# A helical minibinder against a Myxococcus conserved domain protein

The binder covered a surface of this Myxococcus conserved domain protein where a helix lies beside several strands, forming a largely hydrophobic patch with charged residues around its rim. All structures and binding effects described here were computed, and none was measured in a laboratory.

Target sequence: MAQAGLMPDLHHVEGGPMPSMTCRVVTTQQELDDALRVRWVVFGGEMRLMAGQEFPTQREVNGFDKLSSTVHLVVYVEHGPVATVRILLPNPEVASATGGVLGVEMEHRLDLTGLVEPGQVVAEAARFCVHRQWRHSDAVVLLQAAFYAESRRRGVTTGLPGRIWRRTRRWMRASSSRPLPTTAG

Starting binder sequence: NGTREIIARFFARFIDKYFNAETVEKFLEIVESKHGKDEVKEFARGVKKPHPGLSKEHRKAINKFLQ

Predicted complex (target, then binder):
């Protein structure tokens, strides 16, 4: 029943269908595009984390997004995507090409040698974002629940939280090196 | 460690921006429903670990699952 108060309408129409939400594991180019567009709206538009960069497609995207080992989740309300998260699973081809251990984005800044034990499936989770109008709503709940379930289905045993855009950008401008605050954890 | 650790750490980093007490509770109810009381309790313990973004209201919601 009833929405969490972030639905577009002030009240339910008695007897009519509620706008539904669904979370999809991305499997199509259109769904991927939807995820990248949500990232742009939140990170580029609302949070203004991408100022001074050229983004002619109005998408926040990088080379990790199209890897076969990369999982995206997108939450849709009736007429569009509103939330997304990205999971980078280990990619041996990328690891070999970049001299990393896992082949994940975090290794651009951090050496993960010796941090992966036998039997672990280590993934990097990042780019969790929710359209401003849908925060504190069922969309957030659904995304988090789907992220939990998909990580379990994929056998992920250990997770690394990805880069925090806003804090990292400010800190990097004040320092000559870019220590990732390794997730303040 | 593992899946619960990923979700707990990830959840804690974004909880103050994206979740309030109601949405925390709804999420944990889903975990309980799909995976059982023992799993949600273990997850709730992980989320409750000290973190700057964890408000009093968040903790109250989480505590409901630590019985």
């Amino acid at each position: 029943m009833a929405q969490a108060g972030l639905m577009p309408d002030l009240h339910h129409v008695e007897g009519g269908p509620m706008p539904s939400m669904t979370c999809r594991v991305v499997t199509t180019q259109q769904e991927l595009d939807d995820a990248l567009r949500v990232r742009w709206v939140v990170f580029g538009g609302e949070m203004r984390l991408m100022a001074g960069q050229e983004f002619p497609t109005q998408r926040e995207v990088n080379g990790f997004d199209k890897l076969s080992s990369t999982v995206h989740l997108v939450v849709y309300v009736e007429h569009g995507p509103v939330a997304t998260v990205r999971i980078l699973l280990p990619n041996p081809e990328v690891a070999s090409a970049t001299g990393g251990v896992l082949g994940v984005e975090m290794e651009h800044r951090l050496d993960l040698t010796g941090l992966v034990e036998p039997g672990q499936v280590v993934a990097e989770a990042a780019r969790f974002c929710v359209h401003r109008q849908w925060r504190h709503s069922d969309a957030v709940v659904l995304l988090q629940a789907a992220f939990y379930a998909e990580s379990r289905r994929r056998g992920v045993t250990t997770g690394l939280p990805g880069r925090i855009w806003r804090r990292t950008r400010r800190w990097m401008r004040a320092s000559s090196s870019r220590p990732l605050p390794t997730t303040a954890g | 460690n593992g899946t619960r650790e990923i979700i707990a750490r990830f959840f804690a980093r974004f909880i103050d921006k994206y979740f309030n007490a109601e949405t925390v509770e709804k999420f944990l109810e889903i975990v309980e429903s799909k995976h059982g009381k023992d799993e949600v309790k273990e997850f709730a313990r992980g989320v409750k670990k000290p973190h700057p973004g964890l408000s009093k209201e968040h903790r109250k919601a989480i505590n409901k699952f630590l019985q």

In the starting model, binder helix 1 reached the target's strands and Phe128, helix 2 followed the target helix from Asp138 to Arg152, and helix 3 met target Tyr148 and Arg152. Each mutant was made from the best design so far, called the reference, and compared with it.

## Helix 3 and the end of helix 2

In terms of predicted binding, P50A was a large improvement over the starting design, and it became the reference. Neither proline nor alanine at this helix 3 position kept a contact with the target, but binder Ile6 gained packing on target Thr157, and binder Ile7 on target Ser151. Proline interrupts a helix's backbone hydrogen bonds, so alanine may have helped indirectly by steadying the fold.

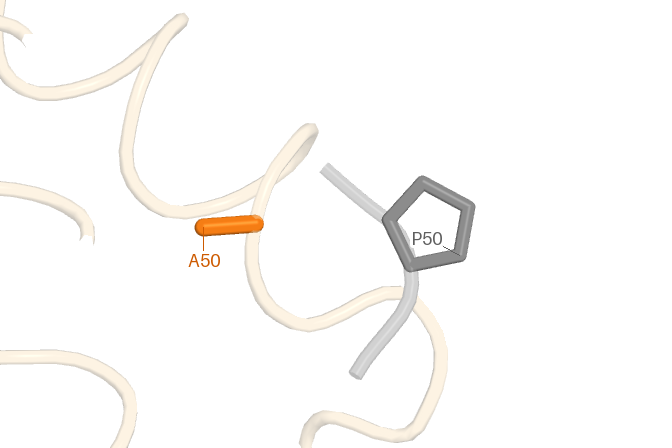
P50A, with the old binder laid onto the new pose, the old side chain gray and the new orange; target residues, blue in other close-ups, are too distant to appear. Throughout, dashed lines are the polar contacts of just the one model drawn; the text follows the consensus of the predictions, so the two can differ.

Computed affinity following E39Q turned out much lower. On helix 3, Glu39 had packed against target Tyr148 and Arg152, making a hydrogen bond to the tyrosine and a salt bridge to the arginine. Glutamine hydrogen-bonded to both but lost the packing and the salt bridge, and binder Thr3 and Ile6 also lost contacts. The two side chains are similar in size, which points to the charge as the useful feature.

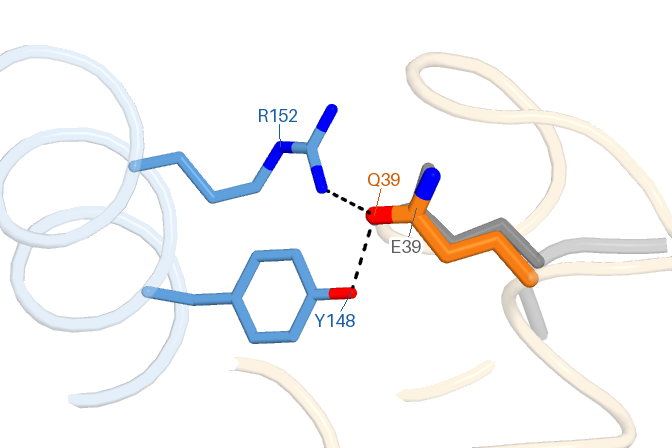
E39Q beside target Tyr148 and Arg152.

The modeled complex suggested that K34Q did not appreciably change binding. Lys34, on helix 2, had no lasting target contact, and glutamine only grazed target Ala149, so there was probably little to gain or lose. Lysine stayed.

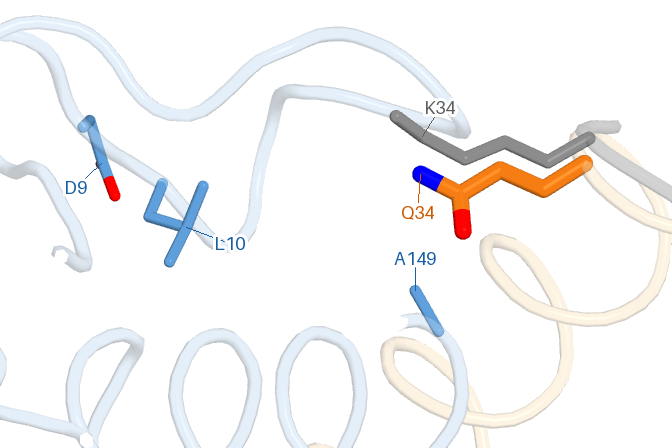
K34Q with target Asp9, Leu10 and Ala149.

## Helix 1 and the central aromatic contacts

F11Q fell far short of the reference in predicted binding. Phe11, on helix 1, had rested against target Gln144, whereas the glutamine mutant could not be placed on the target with confidence. The ring may have supported the binder's hydrophobic packing more than its modest target contact implied.

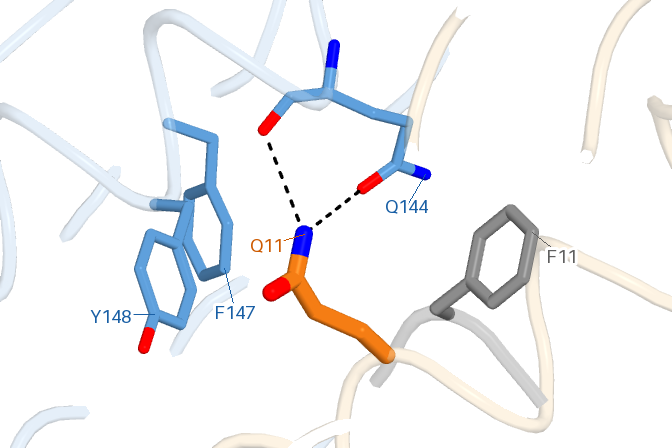
F11Q near target Gln144, Phe147 and Tyr148.

For Y18R, T23I and F43V together, the computed verdict was strongly unfavorable. Binder Tyr18 had nestled among target Phe128, Cys129, Val130, Arg135 and Val140, its backbone bonded to that of His136. Binder Thr23 had covered target His136, Ser137, Val140 and Val141, and binder Phe43 had met target Tyr148. No reliable pose remained. Putting a charge in the tyrosine's niche was a plausible cause, but the three effects could not be separated.

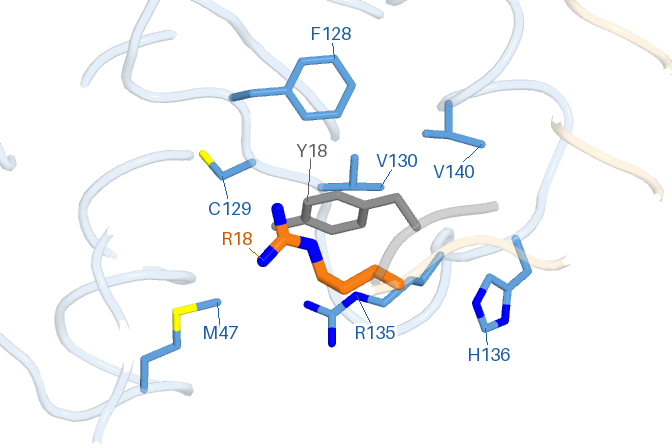
Y18R laid onto the earlier design's pose, among target Phe128, Cys129, Val130 and Arg135.

For predicted binding, F14V was a step up, and it joined P50A in the reference. Both side chains at this helix 1 position packed against target Phe128, and the only other change was that binder Tyr18 lost target Val140. The smaller residue may have eased crowding, though the contacts did not explain the gain.

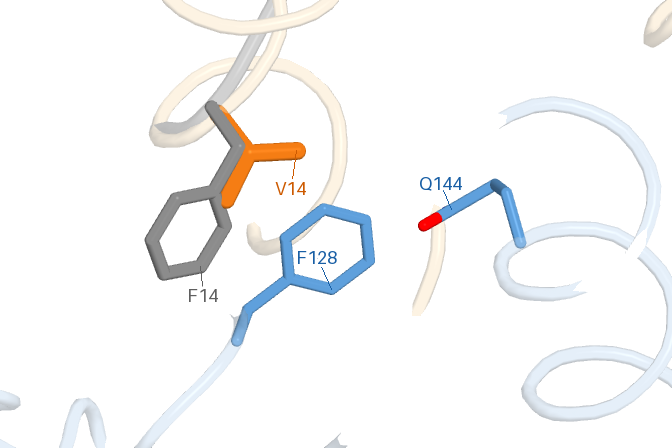
F14V with target Phe128 and Gln144.

Predicted affinity after R13Q, F27V and F43D came out far lower, with no dependable binding geometry. Binder Arg13 had lain against target Pro161 and hydrogen-bonded to the backbone of Gly162. Binder Phe27 had spanned target Gln144, Ala145 and Tyr148, sharing that tyrosine with binder Phe43. Removing both rings and introducing a carboxylate probably disrupted hydrophobic packing, although the lost arginine could also have contributed.

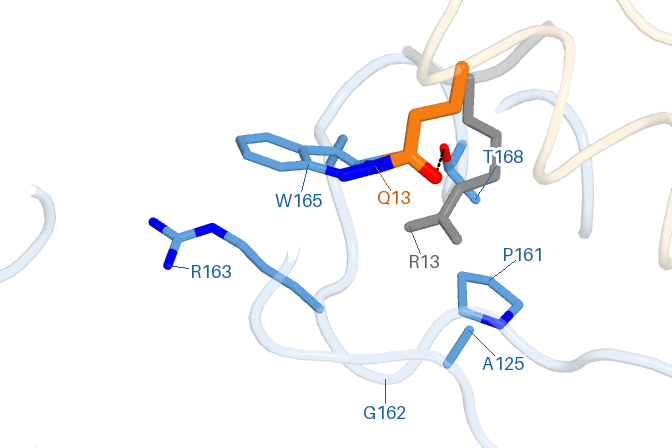
R13Q near target Ala125, Pro161 and Gly162.

Modeling indicated that R9N left binding about where it was. Neither residue engaged the target steadily, so this helix 1 position appeared to lie outside the working interface, and arginine was retained.

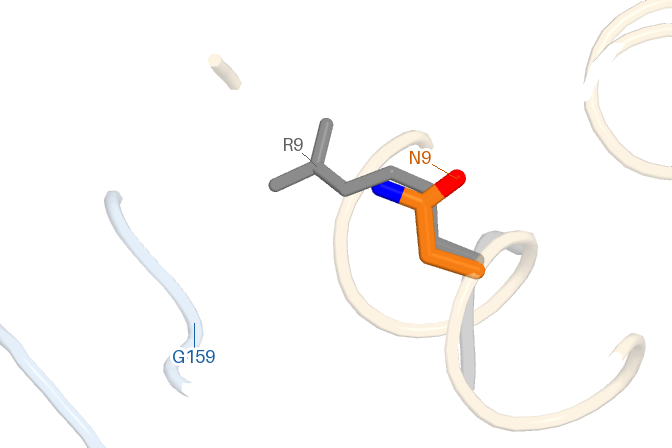
R9N near target Gly159.

F11E substantially underperformed the reference in the predictions. In place of the ring's contact with target Gln144, glutamate lay against target Pro161 and hydrogen-bonded to the Gly162 backbone. Binder Thr3 and Ile7 lost target Ser151, and binder Thr23 lost target Val140, suggesting that the binder had shifted. Together with F11Q, this argued against a polar side chain here, charged or not.

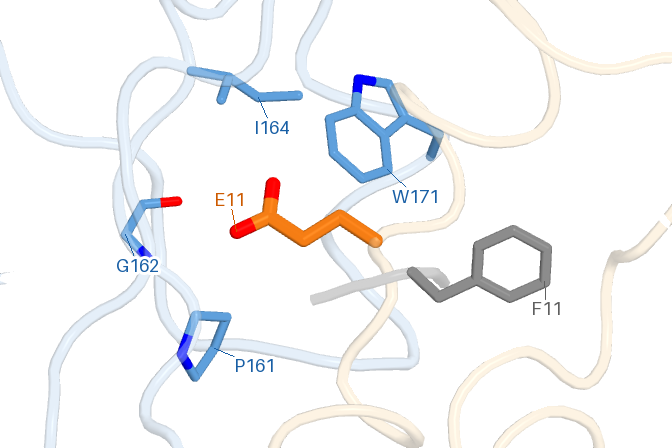
F11E, with the old binder laid onto the new pose, near target Pro161, Gly162, Ile164 and Trp171.

## Along the target helix and its flanking loops

For I7V, the predicted binding verdict was neutral, and the reference stood. Ile7, on helix 1, had touched target Phe147, Tyr148 and Ser151. The shorter valine kept both aromatic partners and gave up the serine, while binder His35 lost its packing on target Tyr148. Those lost contacts seemed dispensable.

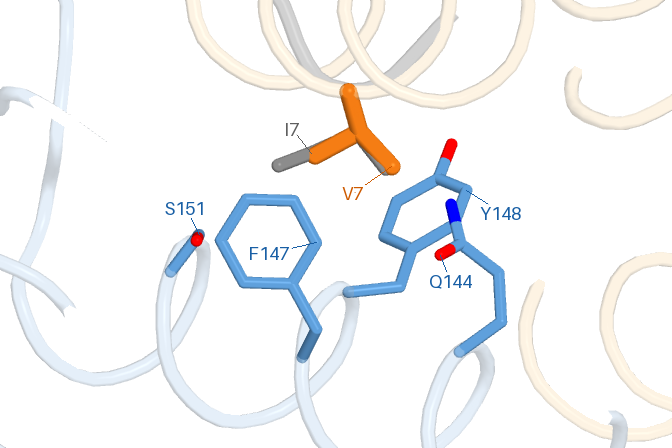
I7V beside target Phe147, Tyr148 and Ser151.

In terms of modeled binding, the helix 2 set T23I, I30L and V31L was a large step backward. Ile23 kept most of threonine's contacts but lost target Val140. Leu30 only brushed target Val141 and Ala145, where isoleucine had packed on the alanine, and Leu31 still met target Tyr148. Binder Phe19 and Asn20 gained backbone hydrogen bonds to target His136, but binder Phe27 traded target Tyr148 for Val141, which binder Lys26 lost. Side-chain shape, beyond hydrophobicity alone, probably governed how this helix sat.

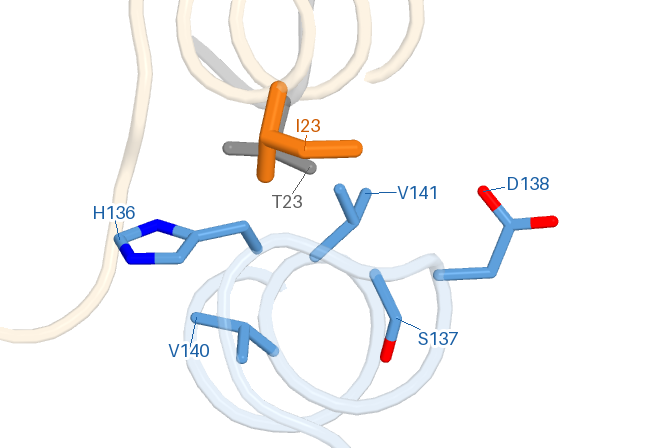
T23I with target His136, Ser137, Val140 and Val141.

Computed affinity following K17R was essentially unchanged, so lysine stayed on helix 1. Both residues packed against target Met47 and sat near the like charge of target Arg135. Arginine added a salt bridge to target Glu46, but such pairs may yield little at a rim where water competes for them.

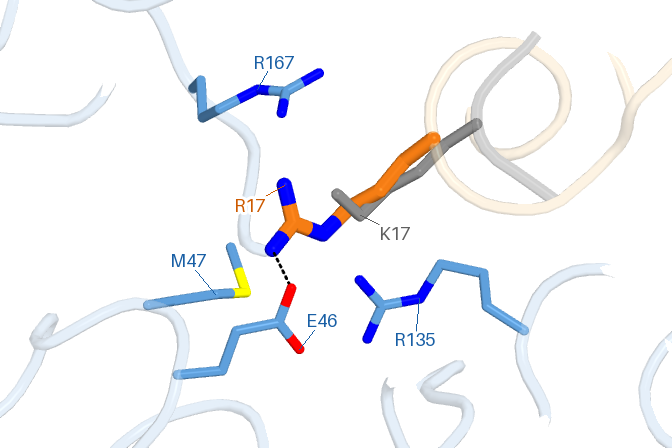
K17R among target Glu46, Met47 and Arg135.

The calculations suggested that I7Y, R13L and K26Y greatly loosened binding, and they gave no trustworthy pose. Tyrosine added bulk where Ile7 had fitted against target Phe147, Tyr148 and Ser151. Leucine could not reproduce Arg13's hydrogen bond to the target Gly162 backbone, and replacing Lys26, which had lain along target Val141, removed its salt bridge to target Asp138. Any of these could have been costly.

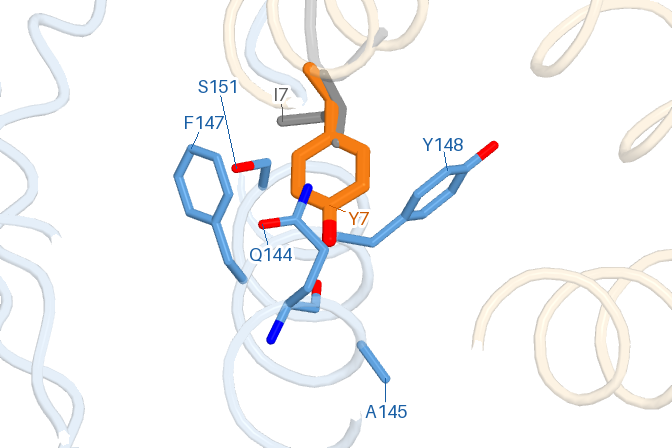
I7Y laid onto the earlier design's pose, beside target Phe147, Tyr148 and Ser151.

## The target's strands and the helix beside them

The set I6L, F10S and F27I ranked far below the reference in predicted binding, and its placement was uncertain. Binder Ile6 had covered target Val156 through Gly159, while binder Phe10 had sat among target Val85, Ala125, Phe128 and Phe147. A small polar serine would be expected to fill that hydrophobic site poorly, but Phe27's ring was removed from the target helix at the same time, so no single cause could be assigned.

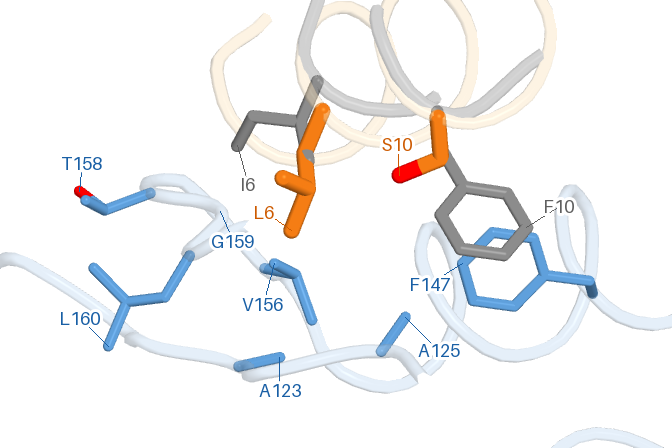
F10S and I6L laid onto the earlier design's pose, near target Ala125, Phe147, Val156 and Gly159.

With N20S, F27E and F43L, the computed verdict was heavily unfavorable, and no convincing complex emerged. Asn20, in a binder loop, had touched target His136. Binder Phe27 had covered target Gln144, Ala145 and Tyr148, with binder Phe43 also on that tyrosine. Burying glutamate there would probably be expensive, although Phe27 was never changed alone.

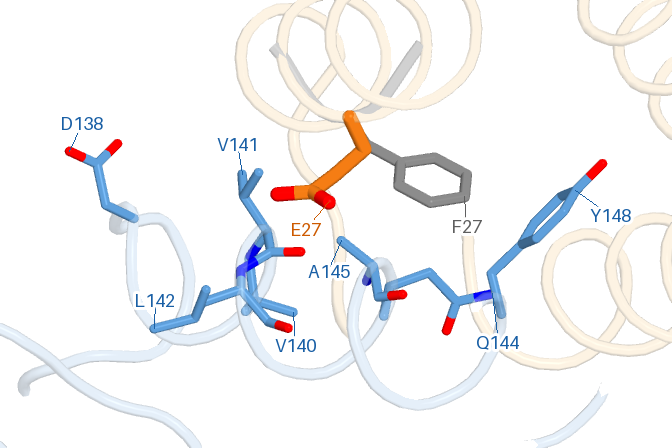
F27E laid onto the earlier design's pose, facing target Val141, Gln144, Ala145 and Tyr148.

As to predicted binding, T3Y, I30K and F43M were a major setback. Thr3, on helix 1, had packed against target Ser151 and Arg152 and hydrogen-bonded to the Val156 backbone. Tyrosine spread over target Tyr148, Arg152, Val156 and Thr157, bonding instead to the backbones of Arg152 and Thr157. Lys30 met target Val141 in place of Ala145, and Met43 kept target Tyr148. Binder Ile6 and Ile7 both lost packing, so the new contacts may have come at their neighbors' expense.

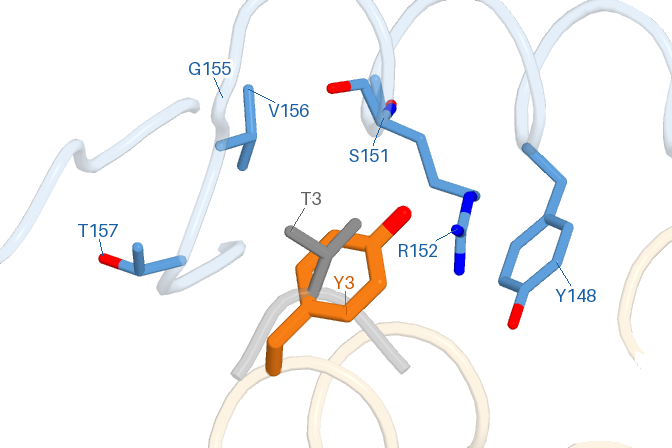
T3Y with target Tyr148, Arg152, Val156 and Thr157.

Modeled affinity after I7L turned out about the same, and isoleucine was kept. Leucine preserved the contacts with target Phe147, Tyr148 and Ser151, while binder Thr3 lost that serine. As with valine, the exact aliphatic shape here appeared to matter little.

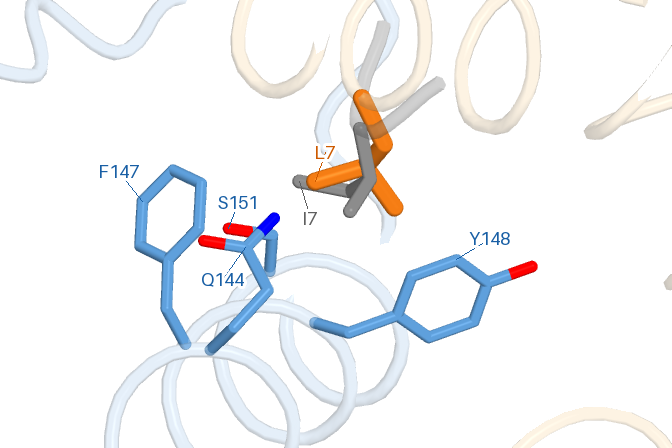
I7L beside target Phe147, Tyr148 and Ser151.

The modeled complex suggested that R4V, I6F and I7G together tightened binding, and all three were kept. Binder position 4 only skimmed target Tyr148, before and after. Where Ile6 had lain along target Val156 through Gly159, Phe6 retained Val156 and Gly159 and reached Ala123, Ala125, Phe147 and Ser151. Gly7 gave up isoleucine's packing and merely grazed target Gln144 and Tyr148. Binder Phe27 and Glu39 also lost packing on that tyrosine, and binder Thr3 on target Ser151. Glycine may have made room for the neighboring ring, but none of these substitutions was tested alone.

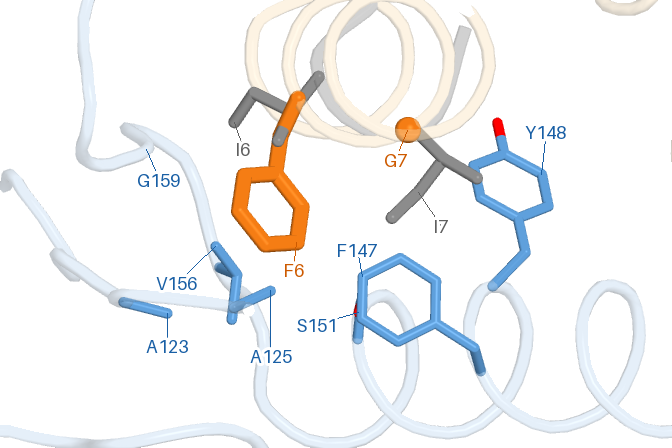
I6F and I7G with target Ala123, Ala125, Phe147, Tyr148 and Ser151.

## The interface as a whole

The best design carried R4V, I6F, I7G, F14V and P50A. It was predicted to bind far better than the start, with a confidently modeled interface.

Final binder sequence: NGTVEFGARFFARVIDKYFNAETVEKFLEIVESKHGKDEVKEFARGVKKAHPGLSKEHRKAINKFLQ

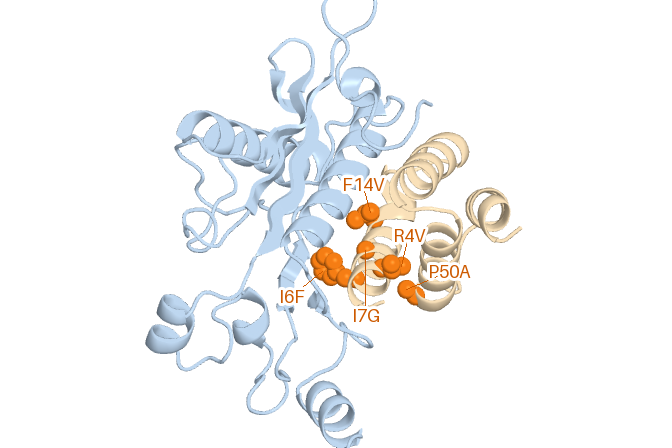
The final complex, with the target pale blue, the binder pale orange and side chains that differ from the start as orange spheres.

The predictions favored a hydrophobic helix 1 face, with Phe6 and Phe10 against target Ala125 and Phe147, Phe11 on target Gln144, and a compact valine at 14 beside target Phe128. Binder position 7 accepted several aliphatic residues, and glycine when accompanied by Val4 and Phe6. Binder Tyr18 met the target loop at Phe128, while Phe27 and Phe43 covered the target helix, though the case for keeping these three rings rested on combined substitutions.

At the rim, the predictions favored an acidic side chain at binder position 39, facing target Arg152, and were indifferent to the changes tried at 9, 17 and 34. They argued against proline at 50, polar residues at 11, neutralizing Glu39, and reshaping several helix 2 contacts at once.